Mutations in a minibinder against RsfS

The target was the ribosomal silencing factor RsfS from Clostridia.

Target sequence: MDQKAIALAAAKALDAKRGKDIVVLKVDEMTVITDYMVIATGRSVPQVKALAENVEEELAKLDLFARRREGVNEGHWCILDYGDVMVHIFHEQDREYYQLERLWSNGTNEVEFESDGNETSAEE

Starting binder sequence: MSEKEIEEFLKKASARIYKYVKENGEDEEDFIKSFVKYFRVIYYQASGEDASDEEIEKIFLKIFEQQ

Modelled complex:
């Protein structure tokens, strides 16, 4: 499965649980850390945790497993590292504090992501 | 990865971050402390090992000196 498809699947999983301000950045020409960064916001600690868990659940259906998880139990800045894709989920206050995309956005590397808007996240 | 290969990866992985810190006049130690979780993920990518916040701070301050 190509790296862009993995990033978009993660973004879809975040959207399905009503993640906010979902941004997908192509960073493969900027760093060796990963090829894509997916960044999203949750409005509460429980939602940040639920967003992280849904990404893990949905990607597990594709036989993809994070090799490192940071901050999921705290619910303020969660990092799920899939190698070619790195997922960042922030509590709203932490998104504003860290502004991680300033480090990795150059104004031209945002991948367009379309929310389906059909409420496919009717489940938890 | 050998220790030498790990150090080379950490240098490469930190290069853009280091440039950002310098260009914005950020304090290197304070930035690394604030972003320690992120740097721990990078360390794990290279080494396969976990590390304490204090160890990560020490490791990446050394890496920043080599930039």
């Amino acid at each position: 499965m190509d790296q862009k498809a993995i990033a978009l699947a993660a973004a879809k999983a975040l959207d399905a649980k009503r993640g906010k301000d979902i941004v997908v950045l192509k960073v493969d020409e900027m760093t060796v850390i990963t090829d894509y960064m997916v960044i999203a916001t949750g409005r509460s600690v429980p939602q940040v945790k639920a967003l992280a868990e849904n990404v893990e659940e949905e990607l597990a259906k594709l036989d993809l497993f994070a090799r490192r998880r940071e901050g999921v139990n705290e619910g303020h800045w969660c990092i799920l590292d899939y190698g070619d894709v790195m997922v960042h989920i922030f509590h709203e206050q932490d998104r504003e504090y860290y502004q991680l995309e300033r480090l990795w956005s150059n104004g031209t590397n945002e991948v367009e992501f379309e929310s389906d808007g059909n409420e496919t996240s009717a489940e938890e | 990865m050998s220790e030498k290969e790990i150090e080379e990866f950490l240098k490469k992985a930190s290069a853009r971050i280091y440039k950002y810190v310098k260009e914005n006049g950020e304090d290197e130690e304070d930035f690394i402390k604030s972003f320690v979780k992120y740097f721990r993920v990078i360390y794990y990518q290279a080494s396969g090992e976990d590390a304490s916040d204090e160890e990560i701070e020490k490791i990446f301050l050394k890496i920043f000196e080599q930039q």

All structures and binding effects described here were predicted by a model, not measured.

The first mutant was p.Ser34Ile + p.Tyr38Trp, in binder helix 2. The Ser34 backbone had hydrogen-bonded to target Tyr98, while Tyr38 lay against target Trp77, Ile79, His88 and Trp104, hydrogen-bonding to the last. The pair was expected to reduce affinity greatly and was dropped. The model could not place the binder reliably; tryptophan may have been too bulky, though neither mutation was tested alone.

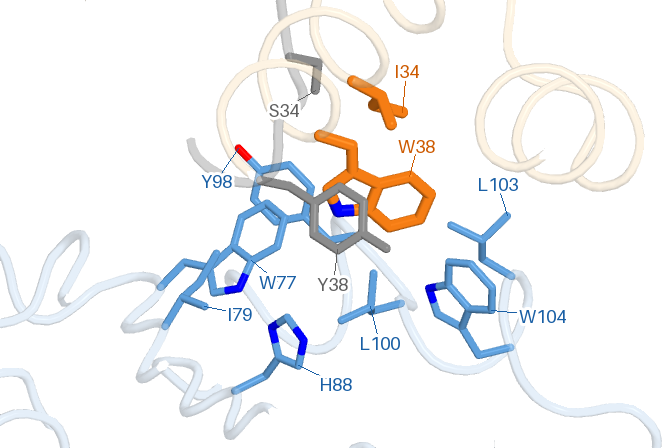
Binder p.Ser34Ile + p.Tyr38Trp overlaid on the earlier pose, with old side chains gray, new ones orange, and target residues, including Trp77, Tyr98 and Trp104, blue. Here and below, any dashes link polar atoms that lie close in one sampled model; the description keeps to bonds found in a majority of the models.

Next, p.Phe9Ser + p.Ile42Trp changed a helix 1 residue touching target Val32 and a helix 2 residue touching target Ile33. By the model, binding was far less likely than for the starting design. Trp42 reached target Ile33 and Trp104, but Ser9 only grazed Val32, and binder Lys12 lost it. A looser fit against this hydrophobic target loop may have been responsible.

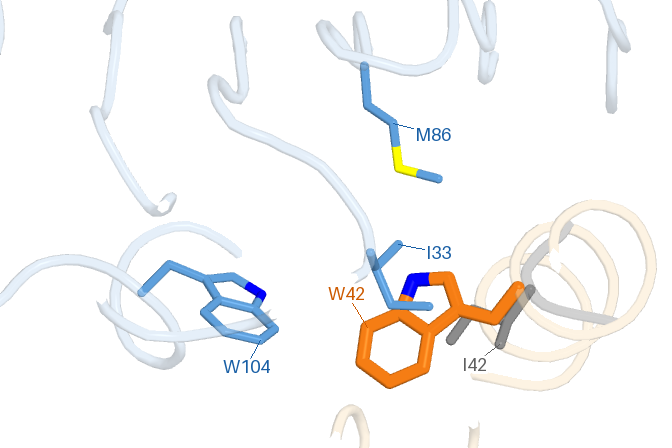
Binder p.Ile42Trp beside target Ile33, Met86 and Trp104.

In p.Ser34Lys + p.Phe35Tyr, both original residues had contacted target Tyr98, and Phe35 also met target Trp77. This mutant was expected to enhance affinity and became the running best. Lys34 lay along target Tyr97 and Tyr98 and hydrogen-bonded to the Tyr97 backbone. Tyr35 kept the ring contacts and bonded to the target Tyr98 backbone, while binder Tyr38 gained target Met86. Adding polar tips to nonpolar packing probably suited this aromatic patch with its accessible backbone.

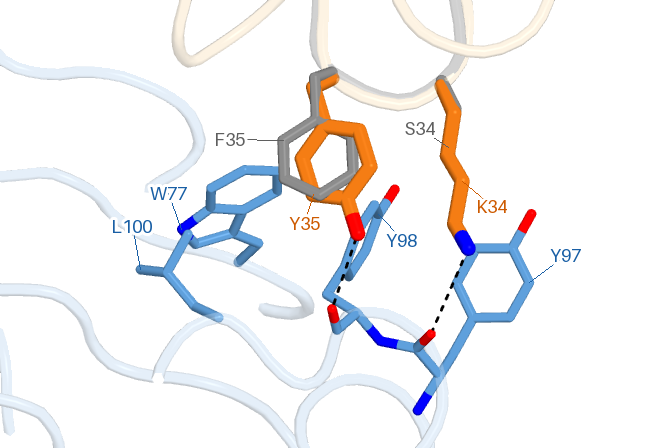
Binder p.Ser34Lys + p.Phe35Tyr with target Trp77, Tyr97 and Tyr98.

On that background came p.Arg16Tyr + p.Tyr38Ala. Arg16, in helix 1, had touched target Met30 and Trp104 and hydrogen-bonded to the Leu103 backbone; Tyr38 had filled a target pocket including Met37, Trp77, Met86, His88 and Trp104. The model judged binding more likely, and both mutations were kept. Tyr16 retained the arginine's contacts and added packing against target Leu103, whereas Ala38 reached only Trp77. A ring on the hydrophobic patch at binder position 16 may have outweighed the emptied pocket.

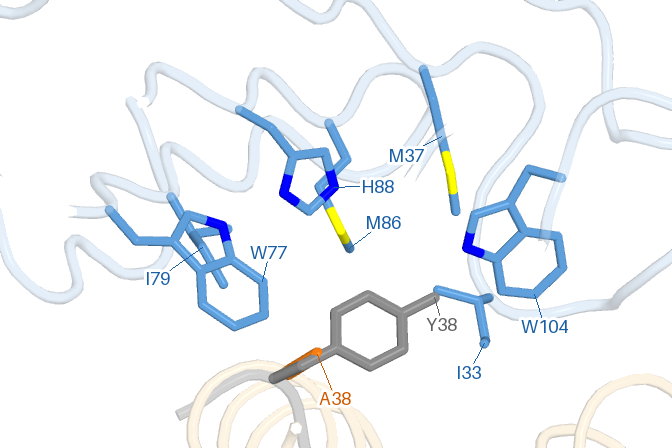
Binder p.Tyr38Ala among target Trp77, Met86, His88 and Trp104.

The mutant p.Lys34Gln + p.Val41Phe replaced the lysine on target Tyr97 and Tyr98 and a helix 2 valine against target Glu70, Ile79 and Asp81. A large reduction in affinity was expected, so the running best stood. No dependable binding arrangement emerged, possibly because the valine's site had no room for a ring.

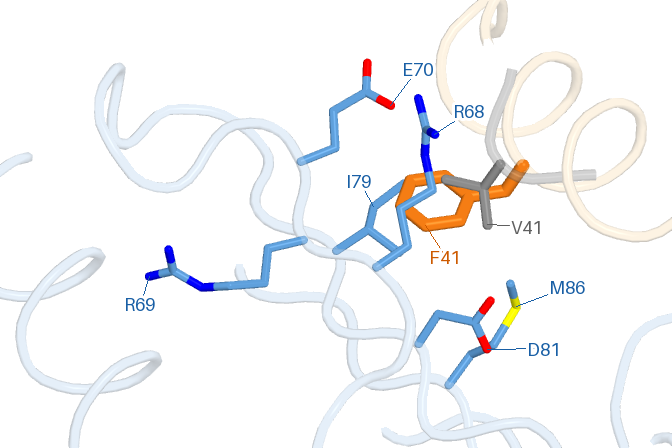
Binder p.Val41Phe near target Glu70, Ile79 and Asp81.

Before p.Ala13Ser + p.Tyr35Met, Ala13 in helix 1 had contacted target Thr31 and Ile33, and Tyr35 target Trp77, Tyr98 and Leu100. The mutant was less likely to bind, by the model, and was discarded. Ser13 kept its backbone bond to target Thr31 but lost Ile33; Met35 lost target Leu100 and the Tyr98 hydrogen bond. Either loss could have mattered.

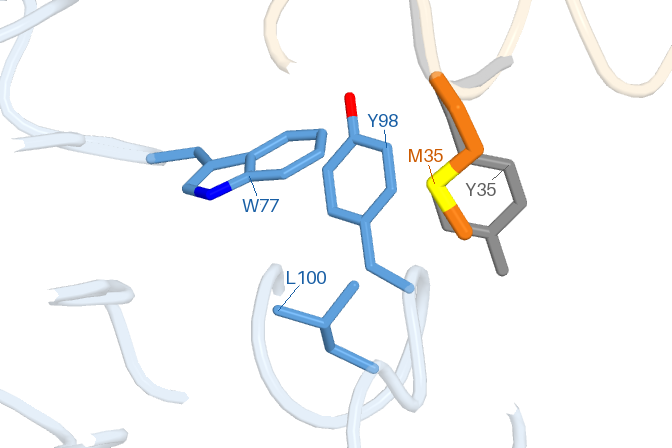
Binder p.Tyr35Met with target Trp77, Tyr98 and Leu100.

With p.Arg40His + p.Ile42Arg, helix 2 exchanged an arginine salt-bridged to target Glu70, near Arg68, and the isoleucine on target Ile33. The pair was expected to reduce affinity and was not kept. His40 found no stable partner, Arg42 stayed on target Ile33, and binder Gln45 lost its hydrogen bond to target Asp81. The missing polar links were a plausible cause.

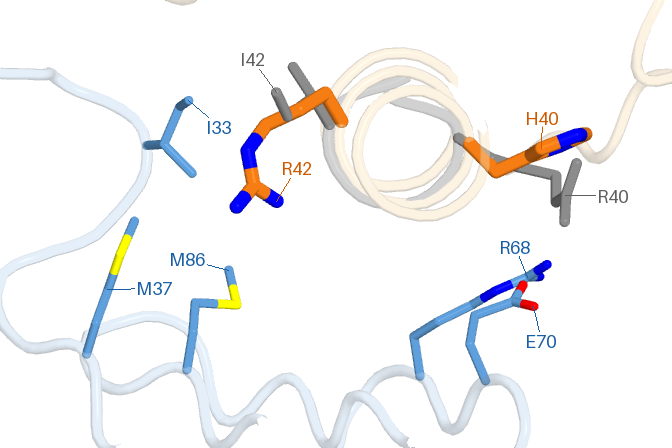
Binder p.Arg40His + p.Ile42Arg near target Ile33, Arg68 and Glu70.

The mutant p.Phe31Tyr + p.Tyr44Arg altered two helix 2 rings, Phe31 brushing target Leu103 and Tyr44 resting on target Arg68. The model rated it much less likely to bind than the running best. Tyr31 remained peripheral, but Arg44 put a positive charge beside target Arg68, suggesting repulsion. Binder Val41 also lost target Asp81.

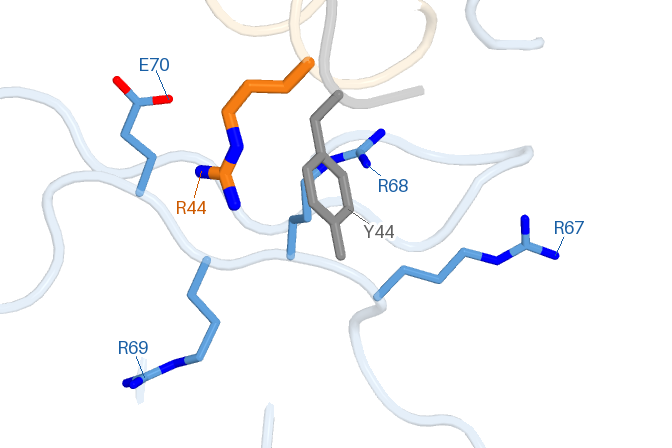
Binder p.Tyr44Arg beside target Arg67, Arg68 and Glu70.

Then p.Lys34Met + p.Asp50Trp replaced the lysine bonded to target Tyr97 and a loop aspartate salt-bridged to target Arg68, near Glu70. Expected affinity fell steeply, and neither was retained. Met34 preserved the packing without the hydrogen bond, Trp50 hardly reached the target, and binder Gln45 lost its bond to target Asp81. Removing the charge partner of target Arg68 probably contributed.

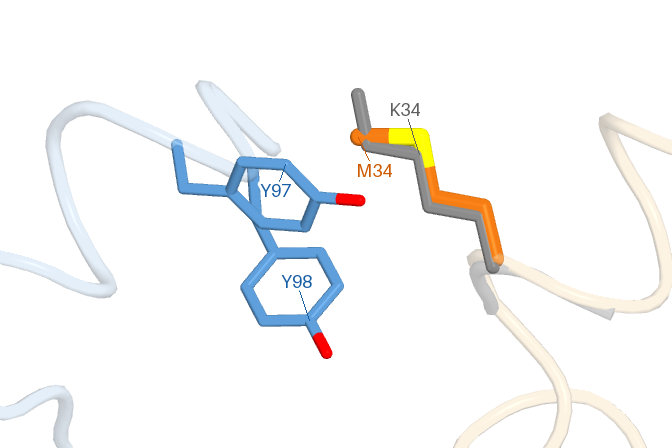
Binder p.Lys34Met against target Tyr97 and Tyr98.

In p.Ile17Trp + p.Lys34Ile, the helix 1 isoleucine had touched target Trp104, and the lysine target Tyr97 and Tyr98. Binding was far less likely, by the model, and the running best was unchanged. Trp17 added target Ile33, while Ile34 kept only target Tyr98. Losing Tyr97 or crowding the interface with tryptophan could have explained the result.

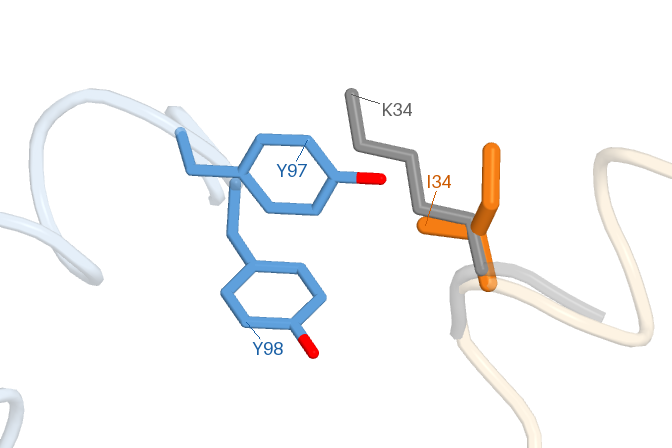
Binder p.Lys34Ile against target Tyr97 and Tyr98.

The mutant p.Tyr16Gly + p.Glu26Ile changed the tyrosine on target Met30, Leu103 and Trp104, plus a loop residue without lasting target contact. It was expected to reduce affinity sharply and was set aside. Neither new residue engaged the target. Glycine seemed the likelier cause, since it removed the ring and tends to destabilize helices.

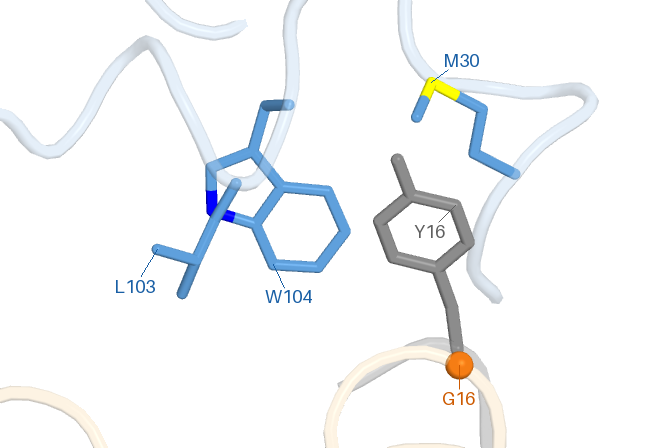
Binder p.Tyr16Gly with target Met30, Leu103 and Trp104.

For p.Phe31Glu + p.Lys34Leu, the original phenylalanine had skimmed target Leu103 and the lysine had lain on target Tyr97 and Tyr98. The model found binding much less likely, and the pair was rejected. The binder's placement was too uncertain for contacts to explain this, although a charge replacing a hydrophobic ring might have disturbed its fold.

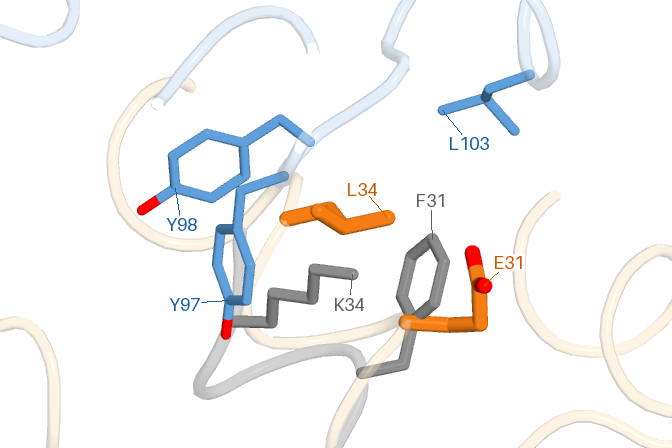
Binder p.Phe31Glu + p.Lys34Leu overlaid on the earlier pose, near target Tyr97, Tyr98 and Leu103.

Next came p.Lys37Pro + p.Ala38Phe in helix 2. Lys37 had touched target Glu70, Trp77 and Ile79, with a salt bridge to Glu74 and a hydrogen bond to the Trp77 backbone; Ala38 had met only Trp77. The pair was expected to enhance affinity and joined the running best. Pro37 kept just the packing on target Glu70 and Trp77, but Phe38 contacted target Ile33, Met37, Trp77, Met86, His88 and Trp104. Refilling this largely hydrophobic pocket probably more than repaid the lost polar bonds.

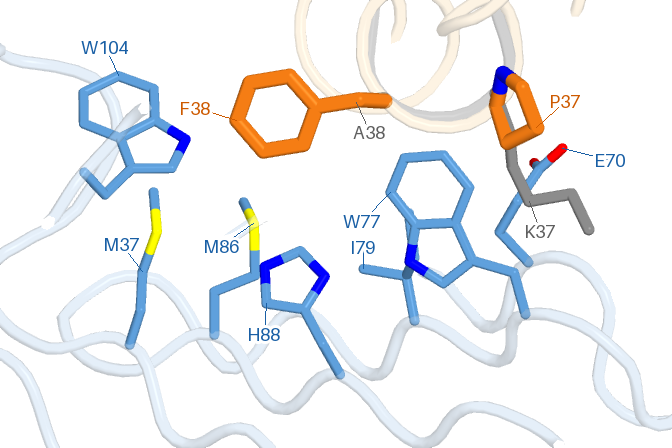
Binder p.Lys37Pro + p.Ala38Phe among target Met37, Glu70, Trp77, Met86 and Trp104.

The mutant p.Ile17Arg + p.Phe38Ser replaced that pocket ring and the isoleucine on target Trp104. It was far less likely to bind, by the model, and was not carried forward. No reliable complex was predicted, as might follow from putting polar groups at two hydrophobic contacts.

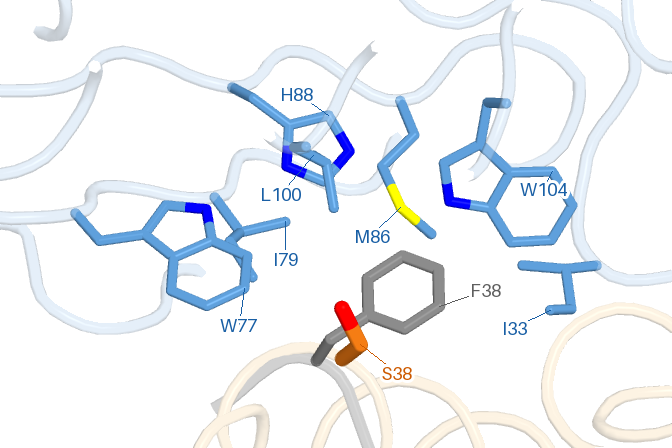
Binder p.Phe38Ser overlaid on the earlier pose, among target Trp77, Met86, His88 and Trp104.

In p.Phe9Arg + p.Lys34Leu, Phe9 had rested on target Val32 and Lys34 on target Tyr97 and Tyr98. Expected affinity was essentially unchanged, and the running best stayed. Arg9 made no persistent contact, binder Ala13 lost target Ile33, and Leu34 covered both tyrosines without a hydrogen bond. That bond and the Phe9 contact therefore seemed dispensable in this background.

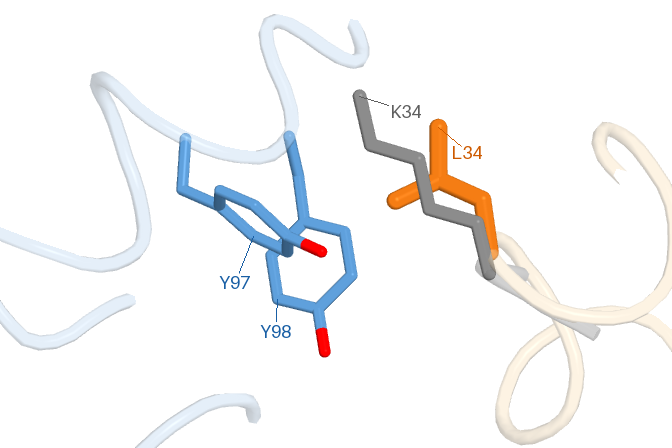
Binder p.Lys34Leu against target Tyr97 and Tyr98.

With p.Pro37Arg + p.Phe38Val, the proline on target Glu70 and Trp77 changed alongside the pocket phenylalanine. The pair was expected to reduce affinity and was dropped. Arg37 restored the bonds to target Glu74 and the Trp77 backbone, but Val38 reached only Trp77, again suggesting that filling the pocket mattered more.

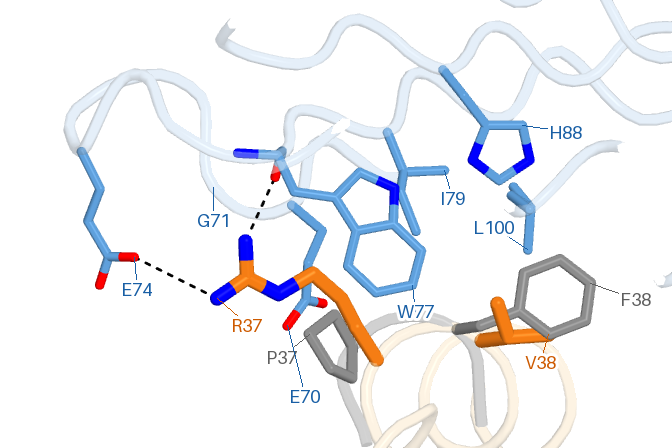
Binder p.Pro37Arg + p.Phe38Val near target Glu70, Glu74 and Trp77.

The mutant p.Phe9Leu + p.Ala13Tyr altered residues touching target Val32 and Ile33, respectively. By the model, it was about as likely to bind as the running best, which was retained. Leu9 lost steady contact while Tyr13 took up target Val32, so one may have compensated for the other.

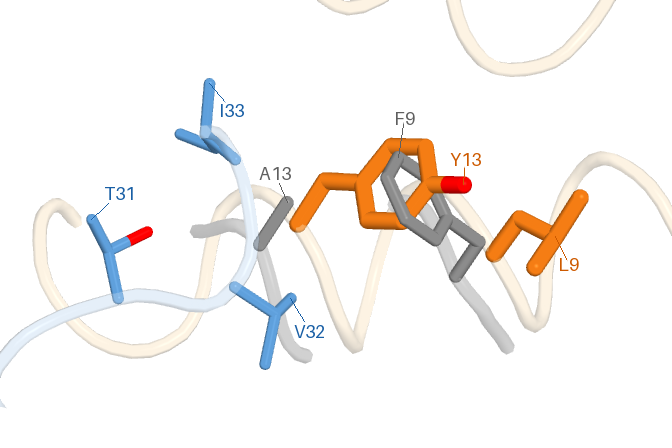
Binder p.Phe9Leu + p.Ala13Tyr beside target Thr31, Val32 and Ile33.

The overall best design carried p.Arg16Tyr + p.Ser34Lys + p.Phe35Tyr + p.Lys37Pro + p.Tyr38Phe. Its interface was confidently predicted, and the model rated it far more likely to bind than the start.

Final binder sequence: MSEKEIEEFLKKASAYIYKYVKENGEDEEDFIKKYVPFFRVIYYQASGEDASDEEIEKIFLKIFEQQ

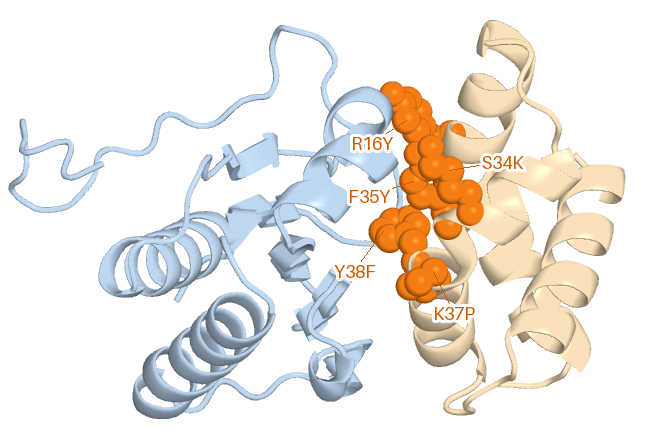
The final complex, with the target pale blue, the binder pale orange and side chains differing from the start as orange spheres.

The predictions favored a binder with aromatic side chains at three sites: Phe38 in the target pocket around Trp77, Met86 and Trp104; Tyr16 on target Met30, Leu103 and Trp104; and Tyr35 on target Trp77 and Tyr98. Both binder tyrosines also hydrogen-bonded to the target backbone. Binder position 34 appeared to need a side chain spanning target Tyr97 and Tyr98, with lysine retained and leucine tolerated in one pairing. Around these, the favored binder kept aliphatic Ile17, Val41 and Ile42, and paired Arg40, Gln45 and Asp50 with target Glu70, Asp81 and Arg68, respectively. Binder position 9 was permissive once Phe38 was present.

Because mutations came in pairs, individual preferences remained inferences. The predictions argued against tryptophan, serine or valine at binder position 38, glycine at 16, a large ring at 41, charges at hydrophobic positions 17, 31 and 42, removing the salt bridges at 40 and 50, and a positive charge at 44 facing target Arg68.